User: The target is an MmcQ/YjbR family DNA-binding protein from Pseudomonadota.

Target sequence: MVAASKGITPHQVEALCGHWPGVTRDIKWGAELVFSVGSKMFVVMPVDGGRIAFKVEDDRFLELTDQPGIIASPYLARARWVSVVEPQRFTAKELSEHIRTAYGLVRARLTKKLQAELGEWPLPKEKHE

Starting nanobody sequence: QVQLAESGGGLVQAGGSLRLSCAASGRTLNELAVGWFRQAPGKERDFVAGIFGLFGSTYYADSVKGRFTITRDNYKNTLYLQMDSLKPEDTAVYYCKGAFFDMDSDTLEEVWGQGTLVTVSS

Folding the sequences together gives this model.
Amino acid sequence: MVAASKGITPHQVEALCGHWPGVTRDIKWGAELVFSVGSKMFVVMPVDGGRIAFKVEDDRFLELTDQPGIIASPYLARARWVSVVEPQRFTAKELSEHIRTAYGLVRARLTKKLQAELGEWPLPKEKHE
Amino acid sequence: QVQLAESGGGLVQAGGSLRLSCAASGRTLNELAVGWFRQAPGKERDFVAGIFGLFGSTYYADSVKGRFTITRDNYKNTLYLQMDSLKPEDTAVYYCKGAFFDMDSDTLEEVWGQGTLVTVSS
Repeated sequence: MVAASKGITPHQVEALCGHWPGVTRDIKWGAELVFSVGSKMFVVMPVDGGRIAFKVEDDRFLELTDQPGIIASPYLARARWVSVVEPQRFTAKELSEHIRTAYGLVRARLTKKLQAELGEWPLPKEKHE
Repeated sequence: QVQLAESGGGLVQAGGSLRLSCAASGRTLNELAVGWFRQAPGKERDFVAGIFGLFGSTYYADSVKGRFTITRDNYKNTLYLQMDSLKPEDTAVYYCKGAFFDMDSDTLEEVWGQGTLVTVSS
């Protein structure tokens, strides 16, 4: 078995979420990679990698911020964002699952019209082979 | 409602130094992101330096690394840009920018200052 990788790179985040319905990518302030859906951000990380921040469920916020290496995001705690400040404590798979959840949470806050325009989420499994 | 006011621009000889200040009113500068951009004549507005509070990170454009230093004094609610070893290509209008998060909309609200002119003569 291939050993689980630790942390997640900007390239991996792009590959993970860049094609999800309605996702836009931006580099803010010359240094911060931001992915958004419907103009609302769901994941942010430095372009040089390492740390990463994303929206989490209300009922998981305290659990997650109690873990070593995860803190309530500065300025975003009321919006239930967490910052992974020690990403090497987590696998890329775990972080990818958090990013997927963040997208779903933010997408669900968009208008019903926009959600319908984006199509299904989670994406249906590929039908042809 | 948030206002940013830059000061400290002027004329300086190549190799000289200037310190720009950006005073904030209406909100505190301990927002999600604060930084400096510049616009040379006939050019687009380019990023210079920033503090992104989400990770506590400070960033610099490659063209200013080692010469410019950004600092923030939260007590005085003021952002600074120390510019050393100035070159004629640093001539530009320098703008302060701030961003704060609107938790109801999950969006950033961005505010620009009016700018301060820096001219570096050769």

Every structure and binding outcome discussed here is a computational prediction, not a measurement.

With residues numbered sequentially along each chain, what does the replacement A99G do in the binder's CDR3?

Advisor: The modelled interaction stays about the same. Binder Ala99 rests against target Trp29, and glycine, lacking the methyl group, hardly reaches that ring. This small contact seems dispensable, but removing it brings no gain, so the starting design remains the current lead.

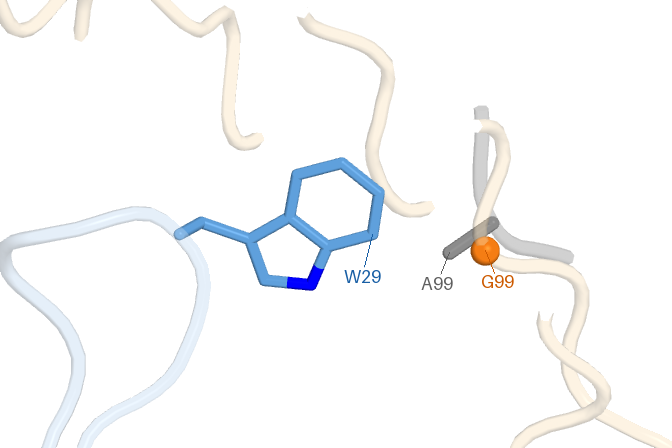
A99G beside target Trp29, with the old side chain in gray, the new one in orange and the target in blue. The close-ups each come from a single predicted structure, whose polar contacts are dashed; the discussion ignores those that don't recur across predictions.

User: What about F101W/M103F, further along CDR3?

Advisor: This design is predicted to bind more tightly and becomes the current lead. Binder Trp101 lies against target Met41, Leu76 and Ala79, as phenylalanine does, while Phe103 takes over methionine's contacts with target Arg78 and Ala79. Packing against target Lys40 passes from binder Asp106 to Thr107. A broader ring at 101 and a stiffer side chain at 103 may cover the same surfaces better, though neither replacement can be credited alone.

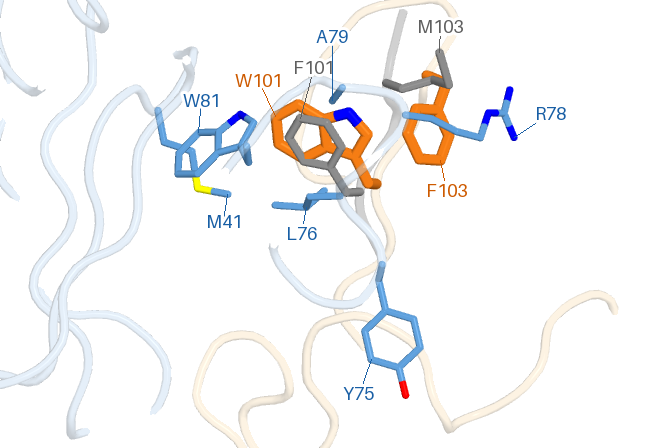
F101W/M103F with target Met41, Tyr75, Leu76, Arg78, Ala79 and Trp81.

User: How does L32S in CDR1 fare?

Advisor: The modelled interaction gets much weaker. Binder Leu32 makes a hydrophobic contact with target Leu76, whereas the short, polar serine only grazes target Tyr75. Binder Leu108 also loses its contact with target Lys28. This spot probably needs a nonpolar side chain with enough reach, and leucine stays.

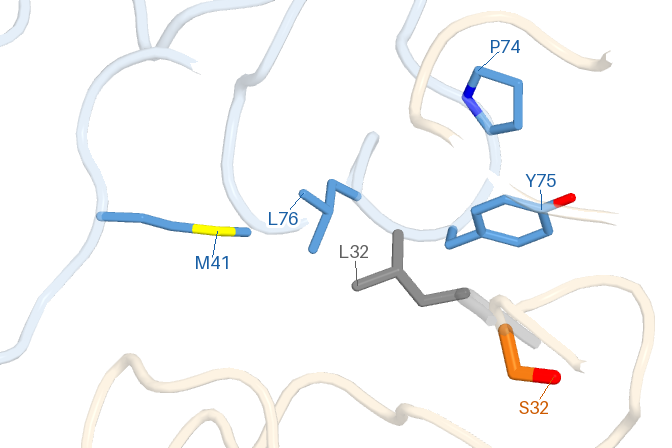
L32S with target Met41, Pro74, Tyr75 and Leu76.

User: And G35R/F55D, in CDR1 and CDR2?

Advisor: The design is predicted to bind far more weakly, and no reliable binding arrangement emerges. In the current lead, binder Gly35 sits at the edge of target Trp29. Binder Phe55 contacts target Glu32, Val44, Met45, Pro46, Arg51, Ile52 and Ala53, with a backbone hydrogen bond to Arg51. Aspartate would put a charge into that largely nonpolar site, and arginine may not fit at 35. Either could be responsible, and neither is kept.

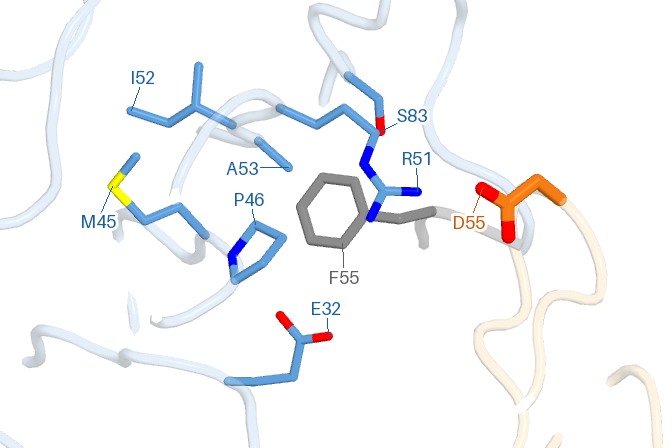
F55D laid onto the earlier design's pose, with target residues including Glu32, Met45, Pro46, Arg51 and Ile52.

User: What happens with S57W/A99L, in CDR2 and CDR3?

Advisor: The modelled interaction weakens, so the current lead stands. Binder Ser57 has no stable contact, while tryptophan reaches target Pro46 and Arg51, and binder Leu99 touches target Lys28 as well as Trp29. Elsewhere, binder Phe52 trades target Val44 for Ala31, and binder Phe47 and Leu54 lose target Gly30 and Ser73, respectively. The added bulk may disturb existing packing more than its new contacts repay.

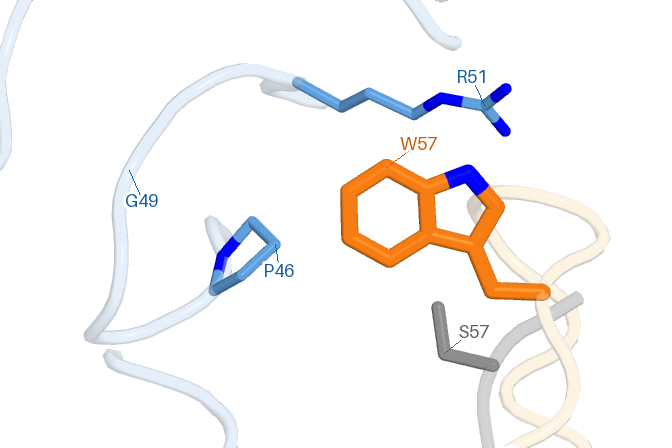
S57W with target Pro46, Gly49 and Arg51.

User: What does K97D do at the base of CDR3?

Advisor: It is predicted to bind more weakly and is dropped. Binder Lys97 lies against target Trp29, which the shorter aspartate scarcely reaches. Binder Phe37 also loses that tryptophan, and binder Phe55 loses target Val44. Lysine's long hydrocarbon stem and positive charge plausibly suit an aromatic ring better than a carboxylate does.

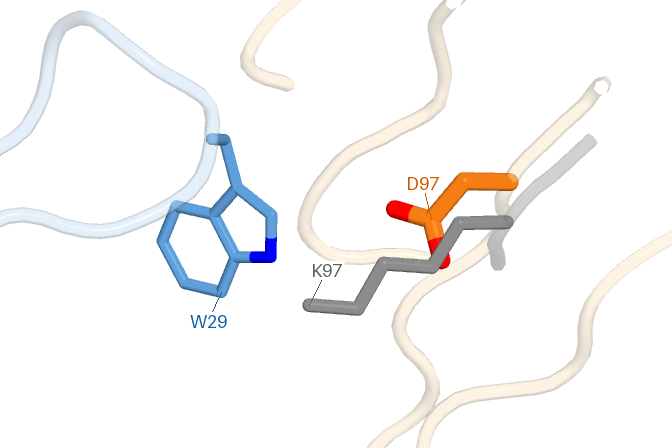
K97D beside target Trp29.

User: How about F103K in CDR3?

Advisor: The modelled interaction gets weaker. Binder Phe103 covers target Arg78 and Ala79, but lysine finds no lasting partner. Binder Asn30 gains a hydrogen bond to target Tyr75, while binder Leu108 loses target Lys28. Giving up a flat ring and placing a positive charge near an arginine are both likely costs, and Phe103 is retained.

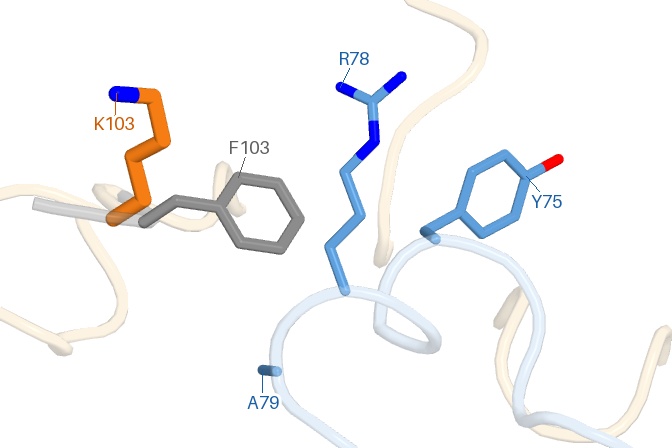
F103K with target Tyr75, Arg78 and Ala79.

User: What does A99G do now that the binder carries Trp101 and Phe103?

Advisor: Predicted binding is again essentially unchanged. Glycine gives up most of alanine's contact with target Trp29, and this time binder Asn30 gains a hydrogen bond to target Tyr75. With no net benefit, the current lead keeps Ala99.

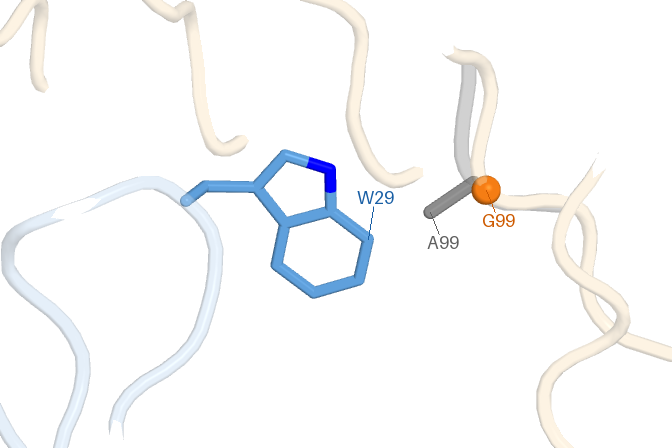
A99G next to target Trp29.

User: And G98Y/F103Y, both in CDR3?

Advisor: The modelled interaction holds level, so neither is carried forward. Binder Gly98 only brushes target Trp29, and tyrosine there makes no consistent target contact. Binder Tyr103 preserves the packing against target Arg78 and Ala79 and adds a hydrogen bond to the backbone of target Tyr75. Either ring appears acceptable at 103, although the two replacements could be offsetting each other.

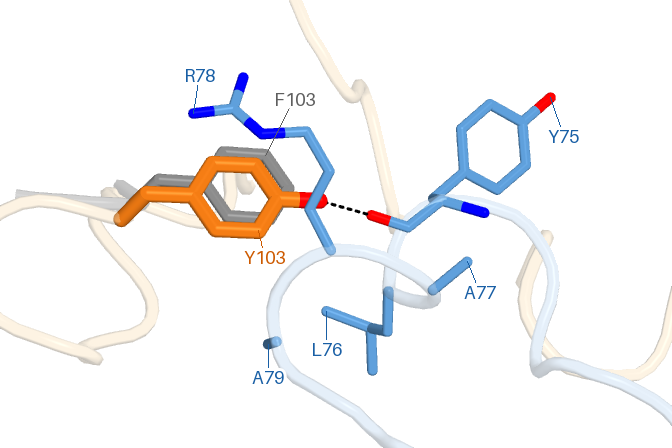
F103Y with the target stretch from Tyr75 to Ala79.

User: What comes of G35K/F52L, in CDR1 and CDR2?

Advisor: This design is predicted to bind much more weakly, with no dependable placement on the target, and is discarded. In the current lead, binder Phe52 touches target Trp29, Glu32 and Val44, and binder Gly35 lies just within reach of the same tryptophan. A long, charged lysine may crowd that region, but its effect cannot be separated from the loss of the ring at 52.

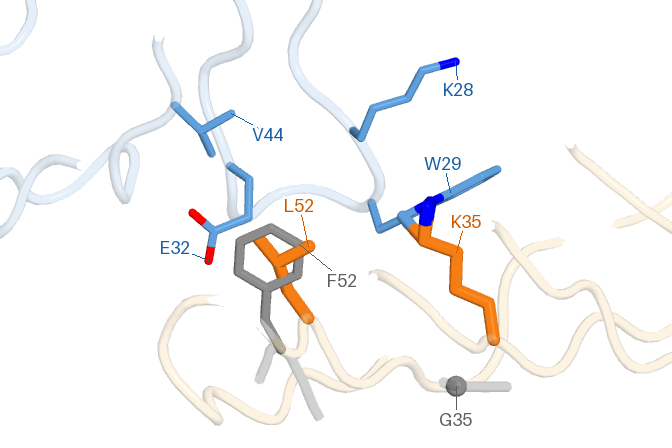
G35K/F52L with target Lys28, Trp29, Glu32 and Val44.

User: What about G53R in CDR2?

Advisor: The modelled interaction gets stronger, making this the current lead. Binder Gly53 has only marginal contact with target Pro74 and Tyr75, whereas arginine settles against Tyr75. Its long chain and flat, positively charged end are well suited to an aromatic ring, which probably explains the gain.

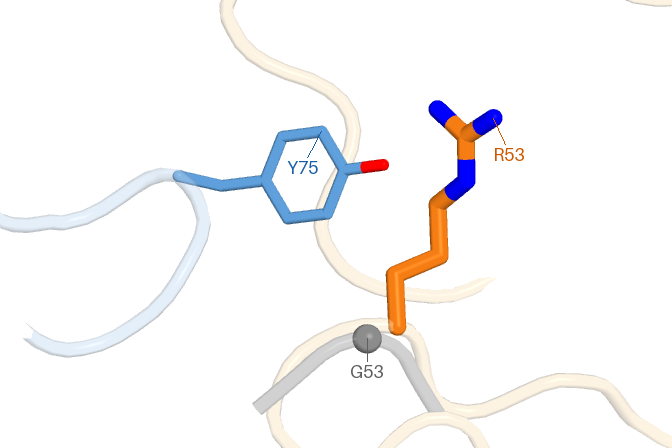
G53R beside target Tyr75.

User: And F52S, right next to it?

Advisor: The design is predicted to bind more tightly and takes over as the current lead. Binder Phe52 packs against target Trp29, Glu32 and Val44, while serine instead forms a hydrogen bond to Glu32. Target Tyr75 gains a backbone hydrogen bond with binder Asn30 and packing from binder Leu32 and Trp101, although binder Leu54 loses target Ser73 and binder Ala99 loses target Trp29. A small hydroxyl side chain may suit the glutamate better and let neighboring loops settle around Tyr75.

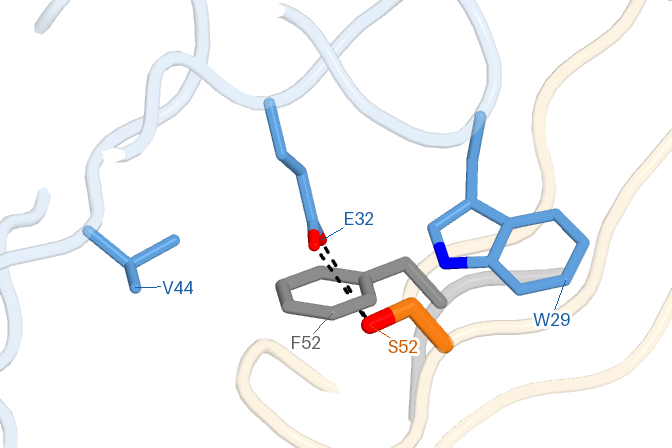
F52S with target Trp29, Glu32 and Val44.

User: How does S105K in CDR3 turn out?

Advisor: The modelled interaction becomes far weaker, so serine stays. Both residues make a backbone hydrogen bond to target Lys40. With lysine, however, binder Leu32 loses target Tyr75 and Leu76, and binder Trp101 loses Tyr75, even as binder Ala99 regains target Trp29. One possible reading is that a positive charge near target Lys40 is repelled, shifting the binder enough to loosen packing elsewhere.

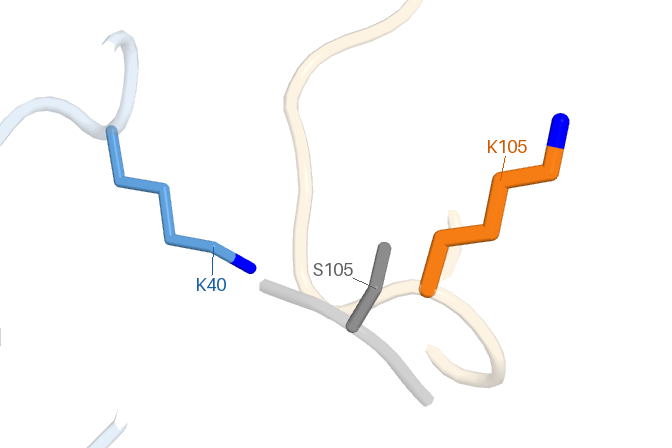
S105K beside target Lys40.

User: What does S52Y do in CDR2?

Advisor: It is predicted to bind far more weakly, and Ser52 is kept. No trustworthy model of the complex emerges, so tyrosine's contacts are unknown. Binder Ser52 hydrogen-bonds to target Glu32, and tyrosine would hold its hydroxyl much further out. Since phenylalanine is accommodated in earlier designs, a ring alone is not the explanation; the extra length, perhaps together with binder Arg53, may exceed the available room.

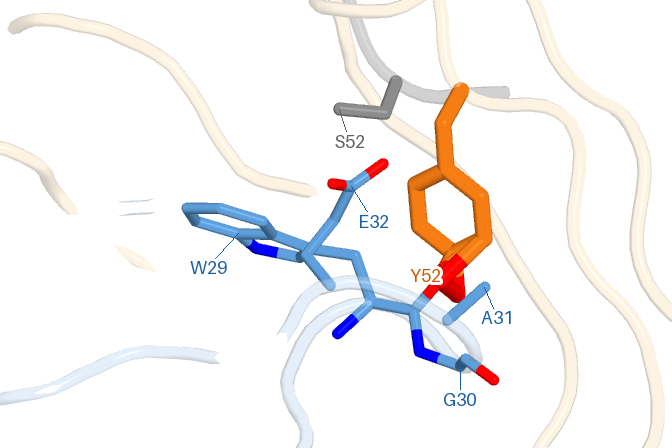
S52Y with target Trp29, Gly30, Ala31 and Glu32.

User: And G35Y/F55I, in CDR1 and CDR2?

Advisor: The modelled interaction gets much weaker, with no convincing bound arrangement, and both are dropped. Isoleucine is hydrophobic but may not fill the broad site of binder Phe55, while tyrosine adds bulk where binder Gly35 skirts target Trp29. All three designs that enlarge Gly35 behave this way, suggesting limited space, though each also carries another replacement.

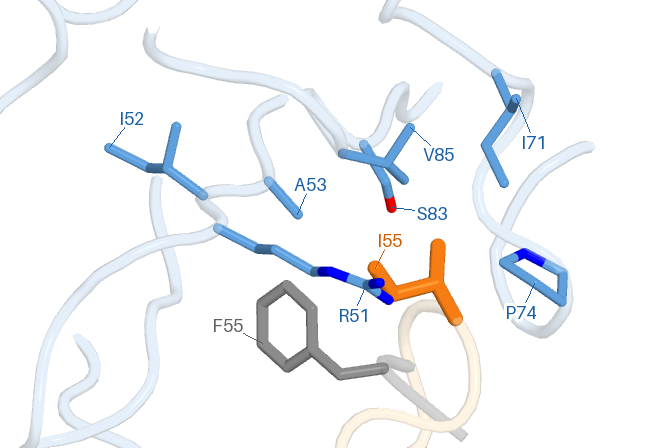
F55I with target residues including Arg51, Ile52, Ala53 and Ser83.

User: What about R53L/L54I in CDR2?

Advisor: This design is predicted to bind more weakly, leaving the current lead in place. Binder Leu53 still touches target Tyr75, as arginine does. Binder Leu54 contacts target Val44 and Ala53, whereas isoleucine contacts Val44, Leu76 and Trp81. Meanwhile, binder Leu32 loses target Tyr75 and Leu76, and binder Phe55 loses its backbone hydrogen bond to target Arg51. The altered branching may displace these neighbors, or the missing arginine charge may matter.

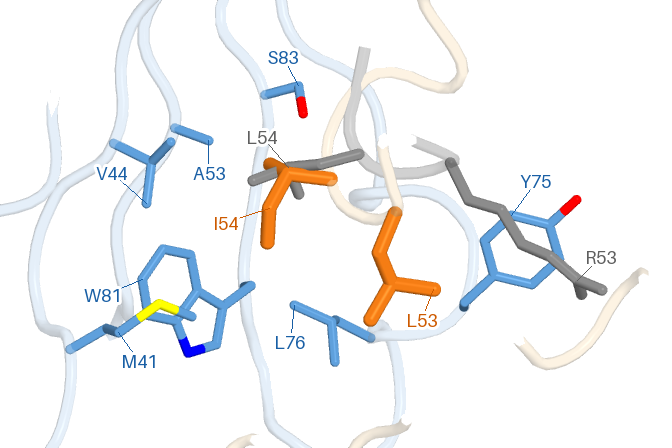
R53L/L54I with target residues including Val44, Ala53, Tyr75, Leu76 and Trp81.

User: How does S105E in CDR3 fare?

Advisor: Predicted binding shows no real change, and the current lead keeps serine. Glutamate preserves the backbone hydrogen bond to target Lys40 without adding a salt bridge. Because this long, acidic side chain is tolerated, lysine's effect at the same position more likely reflects charge than size.

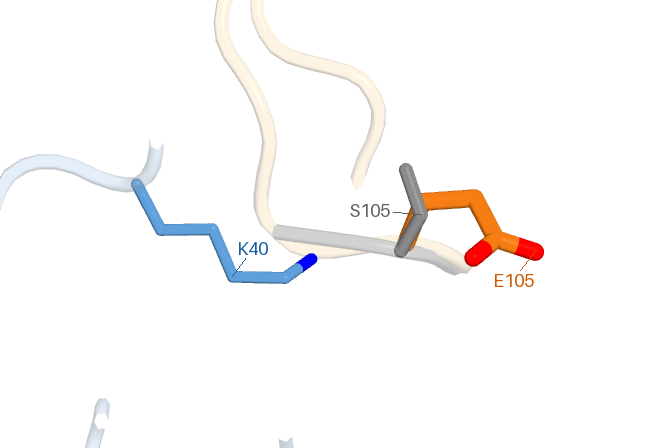
S105E beside target Lys40.

User: Which design is best overall?

Advisor: It is the current lead, carrying F52S/G53R/F101W/M103F. It is predicted to bind far more tightly than the starting nanobody, and its interface is modelled with confidence.

Final sequence: QVQLAESGGGLVQAGGSLRLSCAASGRTLNELAVGWFRQAPGKERDFVAGISRLFGSTYYADSVKGRFTITRDNYKNTLYLQMDSLKPEDTAVYYCKGAFWDFDSDTLEEVWGQGTLVTVSS

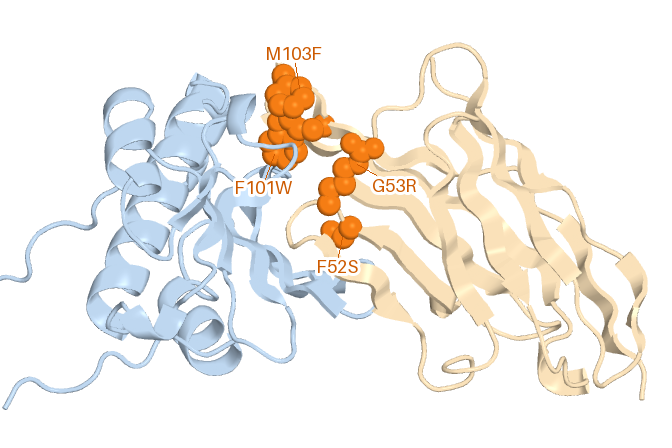
The whole final complex, with the target in pale blue, the binder in pale orange and side chains that differ from the start as orange spheres.

User: What does this target want from a binder?

Advisor: The predictions favor aromatic and hydrophobic cover for the target stretch from Tyr75 to Ala79. On the binder, that means leucine at 32, tryptophan at 101 paired with an aromatic ring at 103, and arginine at 53 against target Tyr75. Binder Leu54 and Phe55 cover the patch around target Val44 and Ala53, while target Glu32 takes hydrogen bonds from binder Tyr59 and a small serine at 52.

Target Trp29 is held by binder Ala33, the framework residues Phe37 and Phe47, and the long side chain of Lys97. The target's basic residues pair with acidic ones in CDR3: binder Asp106 forms salt bridges with target Lys55 and Arg109, and binder Glu110 with target Lys28. Several of these contacts are never varied, so their importance is inferred from the structure alone.

In the binder, the predictions argue against lysine at 103 or 105, serine at 32, aspartate at 97 and tyrosine at 52. Less firmly, because the evidence comes from paired replacements, they favor keeping Gly35, Leu54 and Phe55 and avoiding added bulk at 57 and 99 together.